# Mutating a nanobody against a cupin domain protein

The target is a cupin domain-containing protein from Sphingomonadaceae: MNRFLIAASLAAMAPAPAMAQDAPGAPGAYVTAGQIAAARARAVAGVRPGHGTSSQALMTYGPYTAKLEYHTGPNIANAHPGQAELFQALEGSGAMVTGGTIVRSGESSSIVGGTERRIAAGDVFIVPEGMPHWFPRVDGHLVMISVMLPAPAPITAITTK

The starting binder is a nanobody (VHH): DVQLVESGGGLVQAGGSLGLSCAASGTIFSKYNVGWYRQAPGKQREMVATSNPSGRVYYADSAKGRFTISRDNAKNTVYLQMNSLKPEDTAVYYCNYGDGDSDDPDDFYWGQGTQVTVSS

In silico complex, binder last:
């Protein structure tokens, strides 16, 4: 029963299943371009009136998660304690605001006082853990892959540069 | 549905301290981001602090160094300790929870709020 149950494990003790054991480094995770295109199609089909973003999961590999995000209007402003978020813009263009104060009005969530920049297909950027971020406007649409990255334990390093 | 009940609000003089708490029933906070927002009259509701399931925290600039969020997952309770209070901290304070990875505005849940008034 327990071996059938798995997760992953093997079990109880060590760190987390999927049981690390004797294997050489575990293989990574892989999402093909075709799977990304299929996720994009599902995200487009999932657009709802009054919602500026439709997303589809792409992968989960330990603490790392990736999504395809399809933006057609303002999303909700957010901040992720303990996680940084890396984005790659695949299609379209729009605006991004970082920093500032997250505020809410009715069902929407936005930023006041942040820094705005333009983003376009081909851009790659990262939002540090905890930093507010918001995509208030798109030019028709914007497609991104986002990857949540666990932030390390708080580190105060002396930068030599 | 989950109920969120804030408590601990009240009247306090500038420079004073106040501790807020928010208890949830019907859910397990340990799976969610939990946090505090506040709304002063005539203003939008703004984020004050949020904490992820592992206890990492974010503070708005207006709260850093004065406010401390903490959570007790065993009691399904989140706290906000407010020190060095200023009149501009006067607001209704709301706790909330939600899946921190959600892009859906309908996945954020709120309490009824507790009034904090800081007199000069």
């Amino acid at each position: 029963m327990n071996r059938f149950l798995i997760a992953a494990s093997l079990a109880a003790m060590a760190p987390a299943p999927a049981m690390a054991q004797d294997a050489p480094g575990a293989p990574g995770a892989y999402v093909t371009a075709g799977q990304i295109a299929a996720a994009r199609a599902r995200a487009v089909a999932g657009v709802r009136p009054g919602h500026g973003t439709s997303s589809q999961a792409l992968m989960t590999y330990g603490p790392y998660t990736a999504k395809l995000e399809y933006h057609t209007g303002p999303n909700i402003a957010n901040a992720h304690p303990g996680q940084a978020e890396l984005f790659q813009a695949l299609e379209g263009s729009g605006a991004m605001v970082t920093g500032g104060t997250i505020v809410r009005s009715g069902e929407s969530s936005s930023i006041v006082g942040g820094t705005e920049r333009r983003i376009a297909a081909g851009d790659v950027f990262i939002v540090p853990e905890g930093m507010p971020h918001w995509f208030p406007r798109v030019d028709g649409h914007l497609v991104m892959i986002s990857v949540m990255l666990p932030a390390p334990a708080p580190i105060t390093a002396i930068t030599t540069k | 549905d989950v109920q969120l009940v804030e408590s601990g609000g009240g009247l306090v003089q500038a420079g004073g301290s106040l501790g807020l708490s928010c208890a949830a029933s019907g859910t397990i906070f340990s799976k969610y981001n939990v946090g505090w927002y506040r709304q002063a009259p005539g203003k939008q509701r703004e984020m004050v602090a949020t904490s992820n399931p592992s206890g990492r925290v974010y503070y708005a600039d207006s709260a850093k160094g004065r406010f401390t969020i903490s959570r007790d997952n065993a009691k399904n309770t989140v706290y906000l300790q407010m020190n060095s209070l200023k009149p501009e901290d006067t607001a209704v304070y709301y706790c909330n929870y939600g899946d921190g990875d959600s892009d859906d505005p309908d996945d954020f849940y709120w309490g009824q709020g507790t009034q904090v008034t800081v007199s000069s």

Initially, the nanobody's framework lies along target strand T101–R104, CDR2 meets the loops around target P81 and E129, and CDR3 reaches target R48, K67 and I76. All structures and binding outcomes here are computed, not measured.

Numbering is sequential along each chain rather than by an antibody scheme, and residues belong to the binder unless marked as the target's. Each candidate is compared with its parent, the best design so far.

## I28D/F108H

Q: I28 in CDR1 has no steady target contact, while F108 in CDR3 rests against target I76. Does I28D/F108H hurt binding?

A: Yes, predicted binding suffers greatly, and the parent stays. No reliable complex emerges. Polar histidine may suit the hydrophobic contact poorly, but either mutation could be responsible.

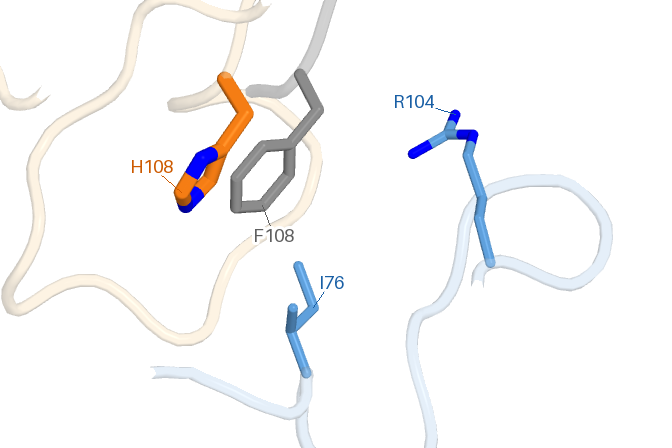
F108H is shown with target I76 and R104, with the old side chain gray, the new one orange and target residues blue. These views use one predicted model apiece and draw its polar contacts as dashes; some don't hold up in repeat predictions, and the text doesn't count them.

## V57T/Y58L

Q: In CDR2, V57 grazes target P81, and Y58 lies against target G130 and P132. What is the expected outcome of V57T/Y58L?

A: Binding is likely improved, and this candidate becomes the parent. T57 still grazes target P81, while L58 contacts target A79, P81 and G130. R56 gains a hydrogen bond to the target's A151 backbone, and M47 loses its packing against target I102. The smaller leucine may fit this nonpolar patch better, though its effect is not isolated.

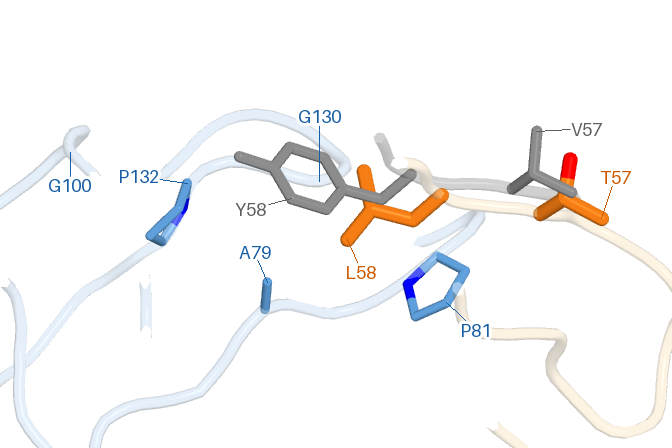
Y58L and V57T are shown with target A79, P81, G130 and P132.

## Y109H

Q: Y109 in CDR3 makes no lasting target contact. How would Y109H change engagement?

A: Predicted engagement is about the same, so the parent stays. H109 also lacks a steady contact, which may explain the tolerance. Elsewhere, E46 regains contact with target T101.

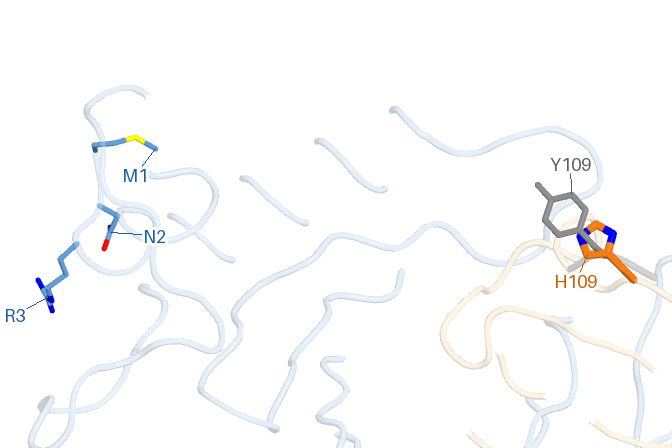
Y109H is shown with target M1, N2 and R3.

## N52Q/F108W

Q: N52 in CDR2 sits against target P81 and hydrogen-bonds to its backbone. F108 has no steady contact in this parent. Does N52Q/F108W make a better or worse binder?

A: A far worse one is predicted, and it is set aside. It has no dependable placement on the target. Glutamine's extra length may spoil the hydrogen bond, but the two effects are not separated.

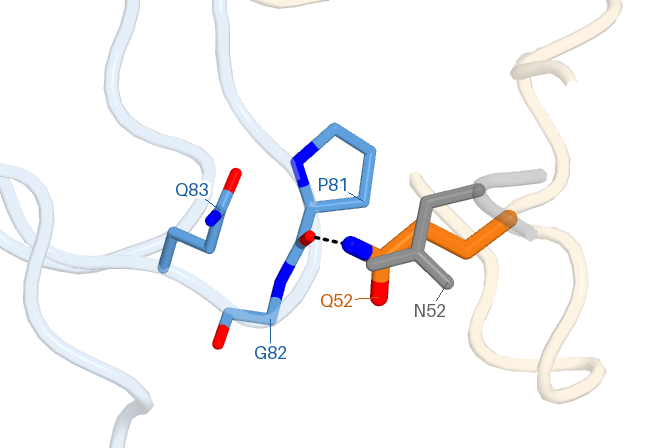
N52Q is shown with target P81, G82 and Q83.

## F108G

Q: F108 still lacks a steady target contact. Does F108G disrupt association?

A: Yes, modelled association is severely disrupted, and F108 stays. No convincing complex forms, which the parent's contacts do not explain. A large ring here may support CDR3's shape, whereas glycine adds flexibility.

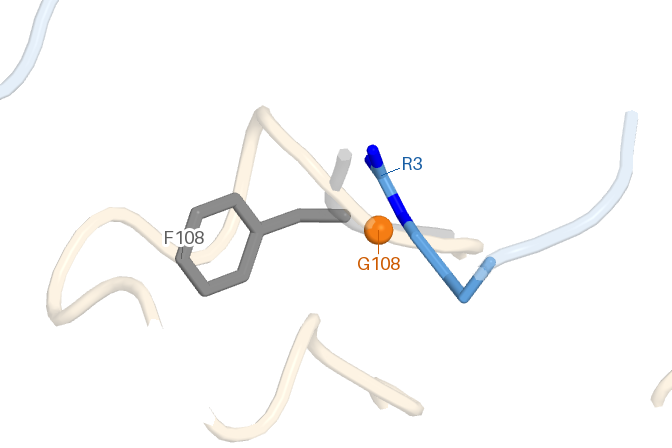
F108G is overlaid on the parent's pose, with target R3.

## G98E

Q: G98 in CDR3 has no steady partner on the target. Would G98E be an upgrade?

A: Yes, a predicted upgrade, and it is carried forward. E98 forms a salt bridge with target R104, which also gains a hydrogen bond from framework Y37 and packing from F108. The carboxylate probably holds the positively charged arginine where these neighbours can reach it.

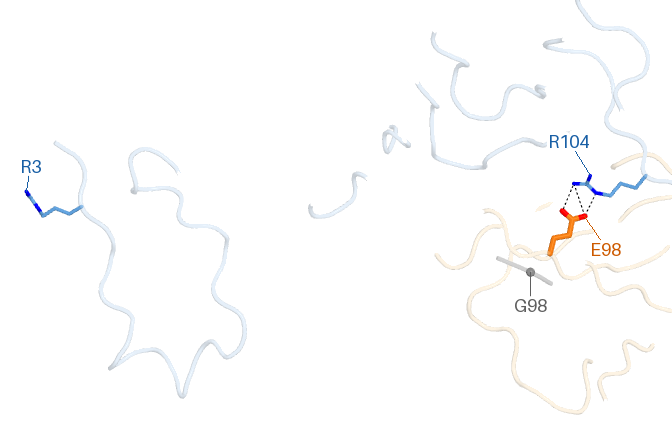
G98E is shown with target R3 and R104.

## S54G

Q: S54 in CDR2 does not consistently touch the target. Does S54G hurt binding?

A: No, the prediction is essentially neutral, and the parent stays. G54 makes no steady contact either, suggesting that the serine hydroxyl contributes little.

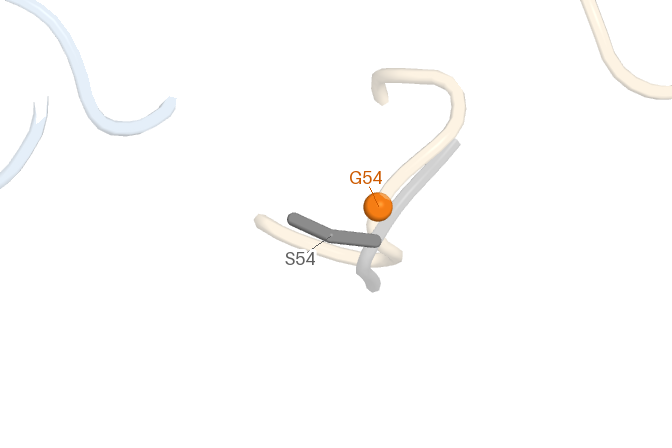
S54G is shown with no target residue close enough to draw.

## N33V/N52Y/E98Y/D103L

Q: N33 in CDR1 brushes target P81, N52 hydrogen-bonds to that proline's backbone, and E98 pairs with target R104. D103 in CDR3 contacts target T53 and hydrogen-bonds to target S55. What is expected of N33V/N52Y/E98Y/D103L?

A: Binding is expected to be greatly impaired, so the parent stays. No trustworthy pose is found. Losing a salt bridge and hydrogen-bonding groups together is a plausible cause, with no single mutation to blame.

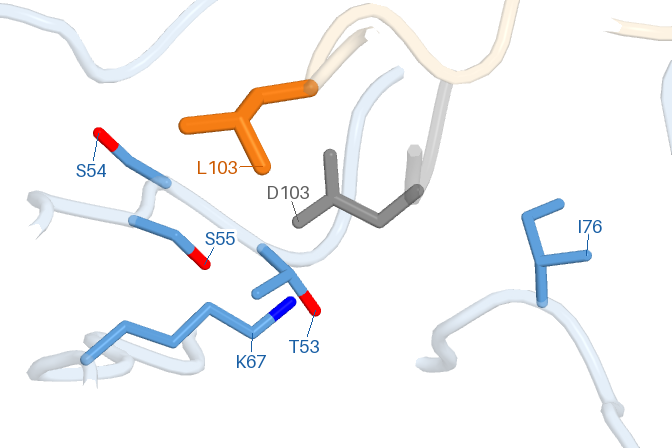
D103L is overlaid on the parent's pose, with target T53, S55, K67 and I76.

## L58V/S102G/D106S/F108W

Q: L58 contacts target A79, P81 and G130. In CDR3, S102 grazes target N78, D106 sits near the similarly charged target E107, and F108 meets target I76 and R104. How would L58V/S102G/D106S/F108W change engagement?

A: It strengthens predicted engagement, and all four mutations enter the parent. W108 spreads across target I76, R104, E107, S108 and S109. V58 keeps target P81 and G130, G102 lightly touches target I76, N78 and R104, and S106 has no steady contact. D101 gains a salt bridge with target K67, E46 and M47 settle against target T101 and I102, and D103 leaves target T53.

The broader ring and reduced charge repulsion may both help, though neither is isolated. W108's presence here points suspicion at N52Q in the earlier pair, although the parents differ.

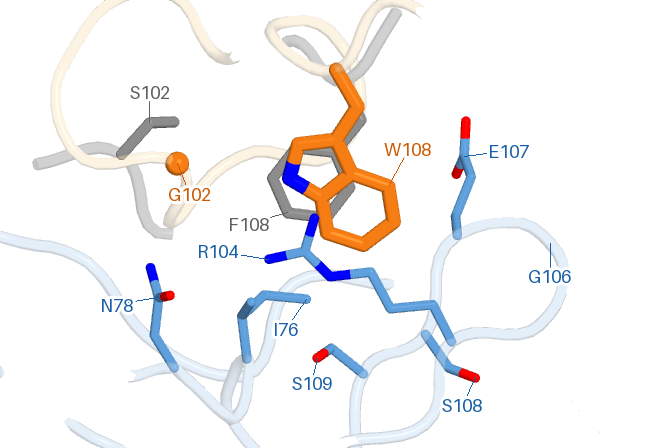
F108W and S102G are shown with target I76, N78, R104 and G106–S109.

## R56Y

Q: R56 in CDR2 lies across target P81 and G82 and forms a salt bridge with target E129. Does R56Y make a better or worse binder?

A: A much worse binder is predicted, so R56 stays. The candidate finds no reliable placement. Neutral tyrosine cannot replace the salt bridge, which probably anchors CDR2.

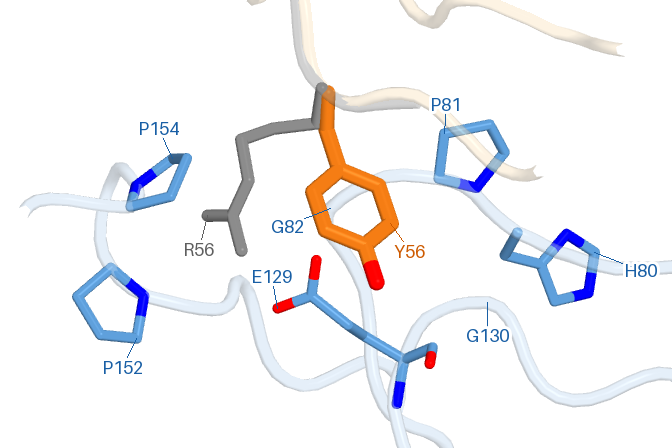
R56Y is overlaid on the parent's pose, with target P81, G82 and E129.

## P105E

Q: P105 in CDR3 nestles against target I76 and E107. Does P105E disrupt association?

A: Yes, computed association is badly disrupted, and P105 stays. The nanobody adopts a different pose, with E105 against target I76. Losing proline's rigidity may reshape the loop, and target E107 may repel the added charge.

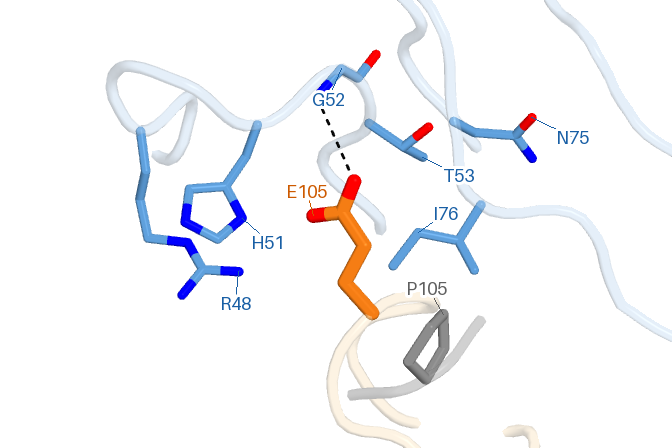
P105E is shown with target R48, H51 and I76, with the parent overlaid on the candidate's pose.

## N33M/R56Y/V58I/G102L

Q: N33 brushes target P81, R56 pairs with target E129, V58 contacts target P81 and G130, and G102 skims target I76, N78 and R104. Would N33M/R56Y/V58I/G102L be an upgrade?

A: No, it is a large predicted downgrade and is dropped. The binder sits differently: Y56 meets target P63 and P150, I58 meets target G82 and Q83, L102 grazes target R48 and K67, and M33 has no steady contact. R56Y, damaging alone, may be explanation enough.

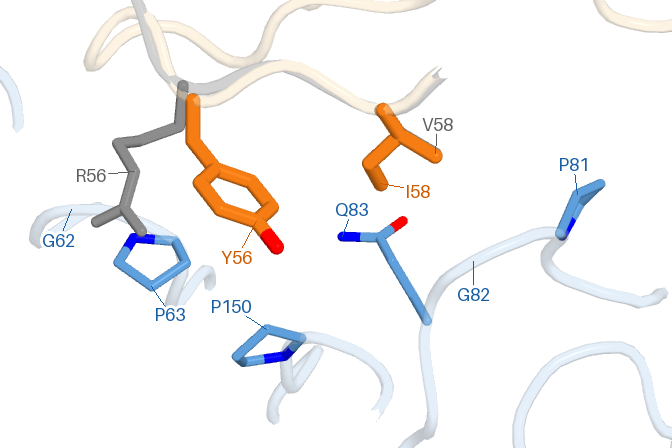
R56Y and V58I are shown with target P63, G82, Q83 and P150, with the parent overlaid on the candidate's pose.

## R56Y/V58Y/E98A/W108F

Q: R56 and E98 pair with target E129 and R104, respectively. V58 touches target P81 and G130, and W108 covers target I76, R104 and E107–S109. Does R56Y/V58Y/E98A/W108F hurt binding?

A: Yes, predicted binding suffers heavily, and the parent stays. No credible complex emerges. Earlier parents accommodate Y58 and F108, so losing both salt bridges is the likelier cause.

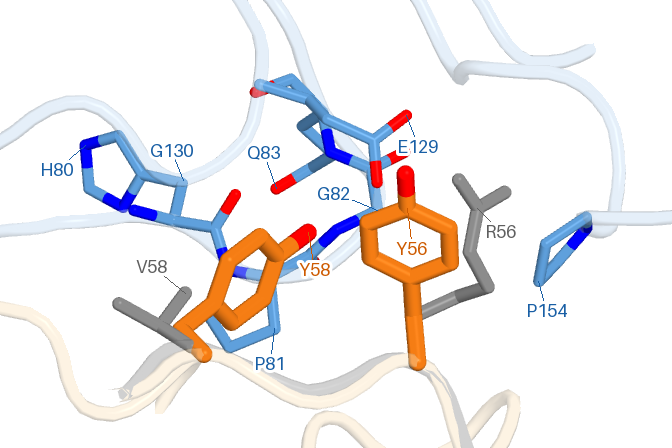
R56Y and V58Y are overlaid on the parent's pose, with target P81, G82, E129 and G130.

## G102P/P105I

Q: G102 skims target I76, N78 and R104, while P105 rests on target I76 and E107. What is expected of G102P/P105I?

A: Modelled binding is strongly impaired, and neither mutation is kept. The pose shifts, with P102 making a backbone hydrogen bond to target N78 and I105 meeting target H51. D101 and D103 lose their hydrogen bonds to target N78, and W108 leaves target I76. Relocating the proline probably bends CDR3 differently.

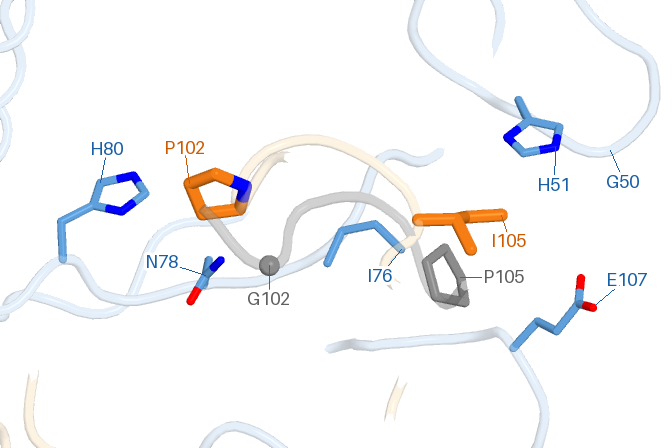
P105I and G102P are shown with target H51, I76, N78 and E107.

## T57I/D103L

Q: T57 grazes target P81, and D103 now hydrogen-bonds to target N78. How would T57I/D103L change engagement?

A: It sharply weakens predicted engagement, so the parent stays. I57 has no steady contact, L103 only brushes target K67 and N78, and M47 loses its packing against target I102. Leucine's side chain cannot hydrogen-bond, which may explain the decline, though T57I could contribute.

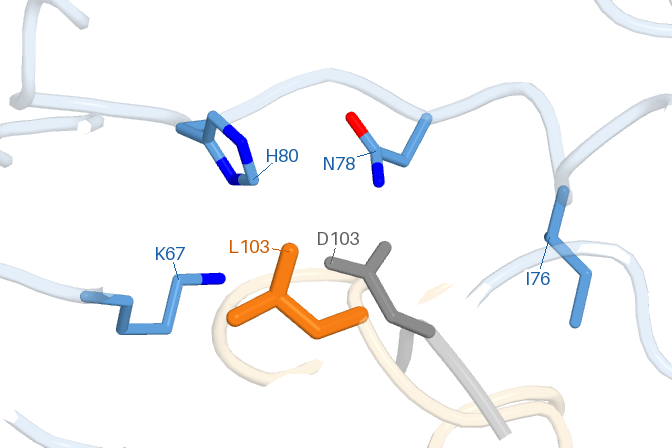
D103L is shown with target K67, I76, N78 and H80.

## The best design and what the target wants

The best design carries V57T/Y58V/G98E/S102G/D106S/F108W and is predicted to bind far better than the start: DVQLVESGGGLVQAGGSLGLSCAASGTIFSKYNVGWYRQAPGKQREMVATSNPSGRTVYADSAKGRFTISRDNAKNTVYLQMNSLKPEDTAVYYCNYEDGDGDDPSDWYWGQGTQVTVSS

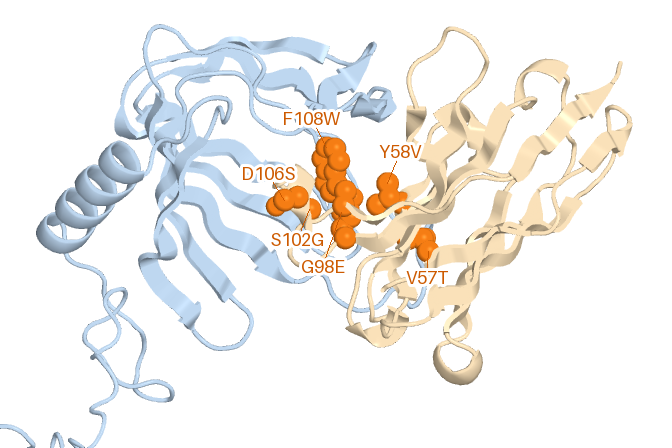
The final complex is shown with the target pale blue, the binder pale orange and side chains that differ from the start as orange spheres.

The predictions favor a binder that surrounds target R104 with an acidic residue at 98, a hydrogen bond from Y37 and large aromatics at 108 and 110. Alongside these, framework R45 and M47 pair backbone to backbone with the target strand.

In CDR2, they favor arginine at 56 opposite target E129, with asparagine at 52 and a compact hydrophobic residue at 58 against target P81. In CDR3, they favor proline at 105, and the best design keeps aspartates at 101, 103 and 104 for target K67, N78 and R48.

Single mutations argue most clearly against tyrosine at 56, glutamate at 105 and glycine at 108. Combined mutations suggest, less firmly, avoiding larger residues at 52, leucine at 103 and negative charge at 106, near target E107.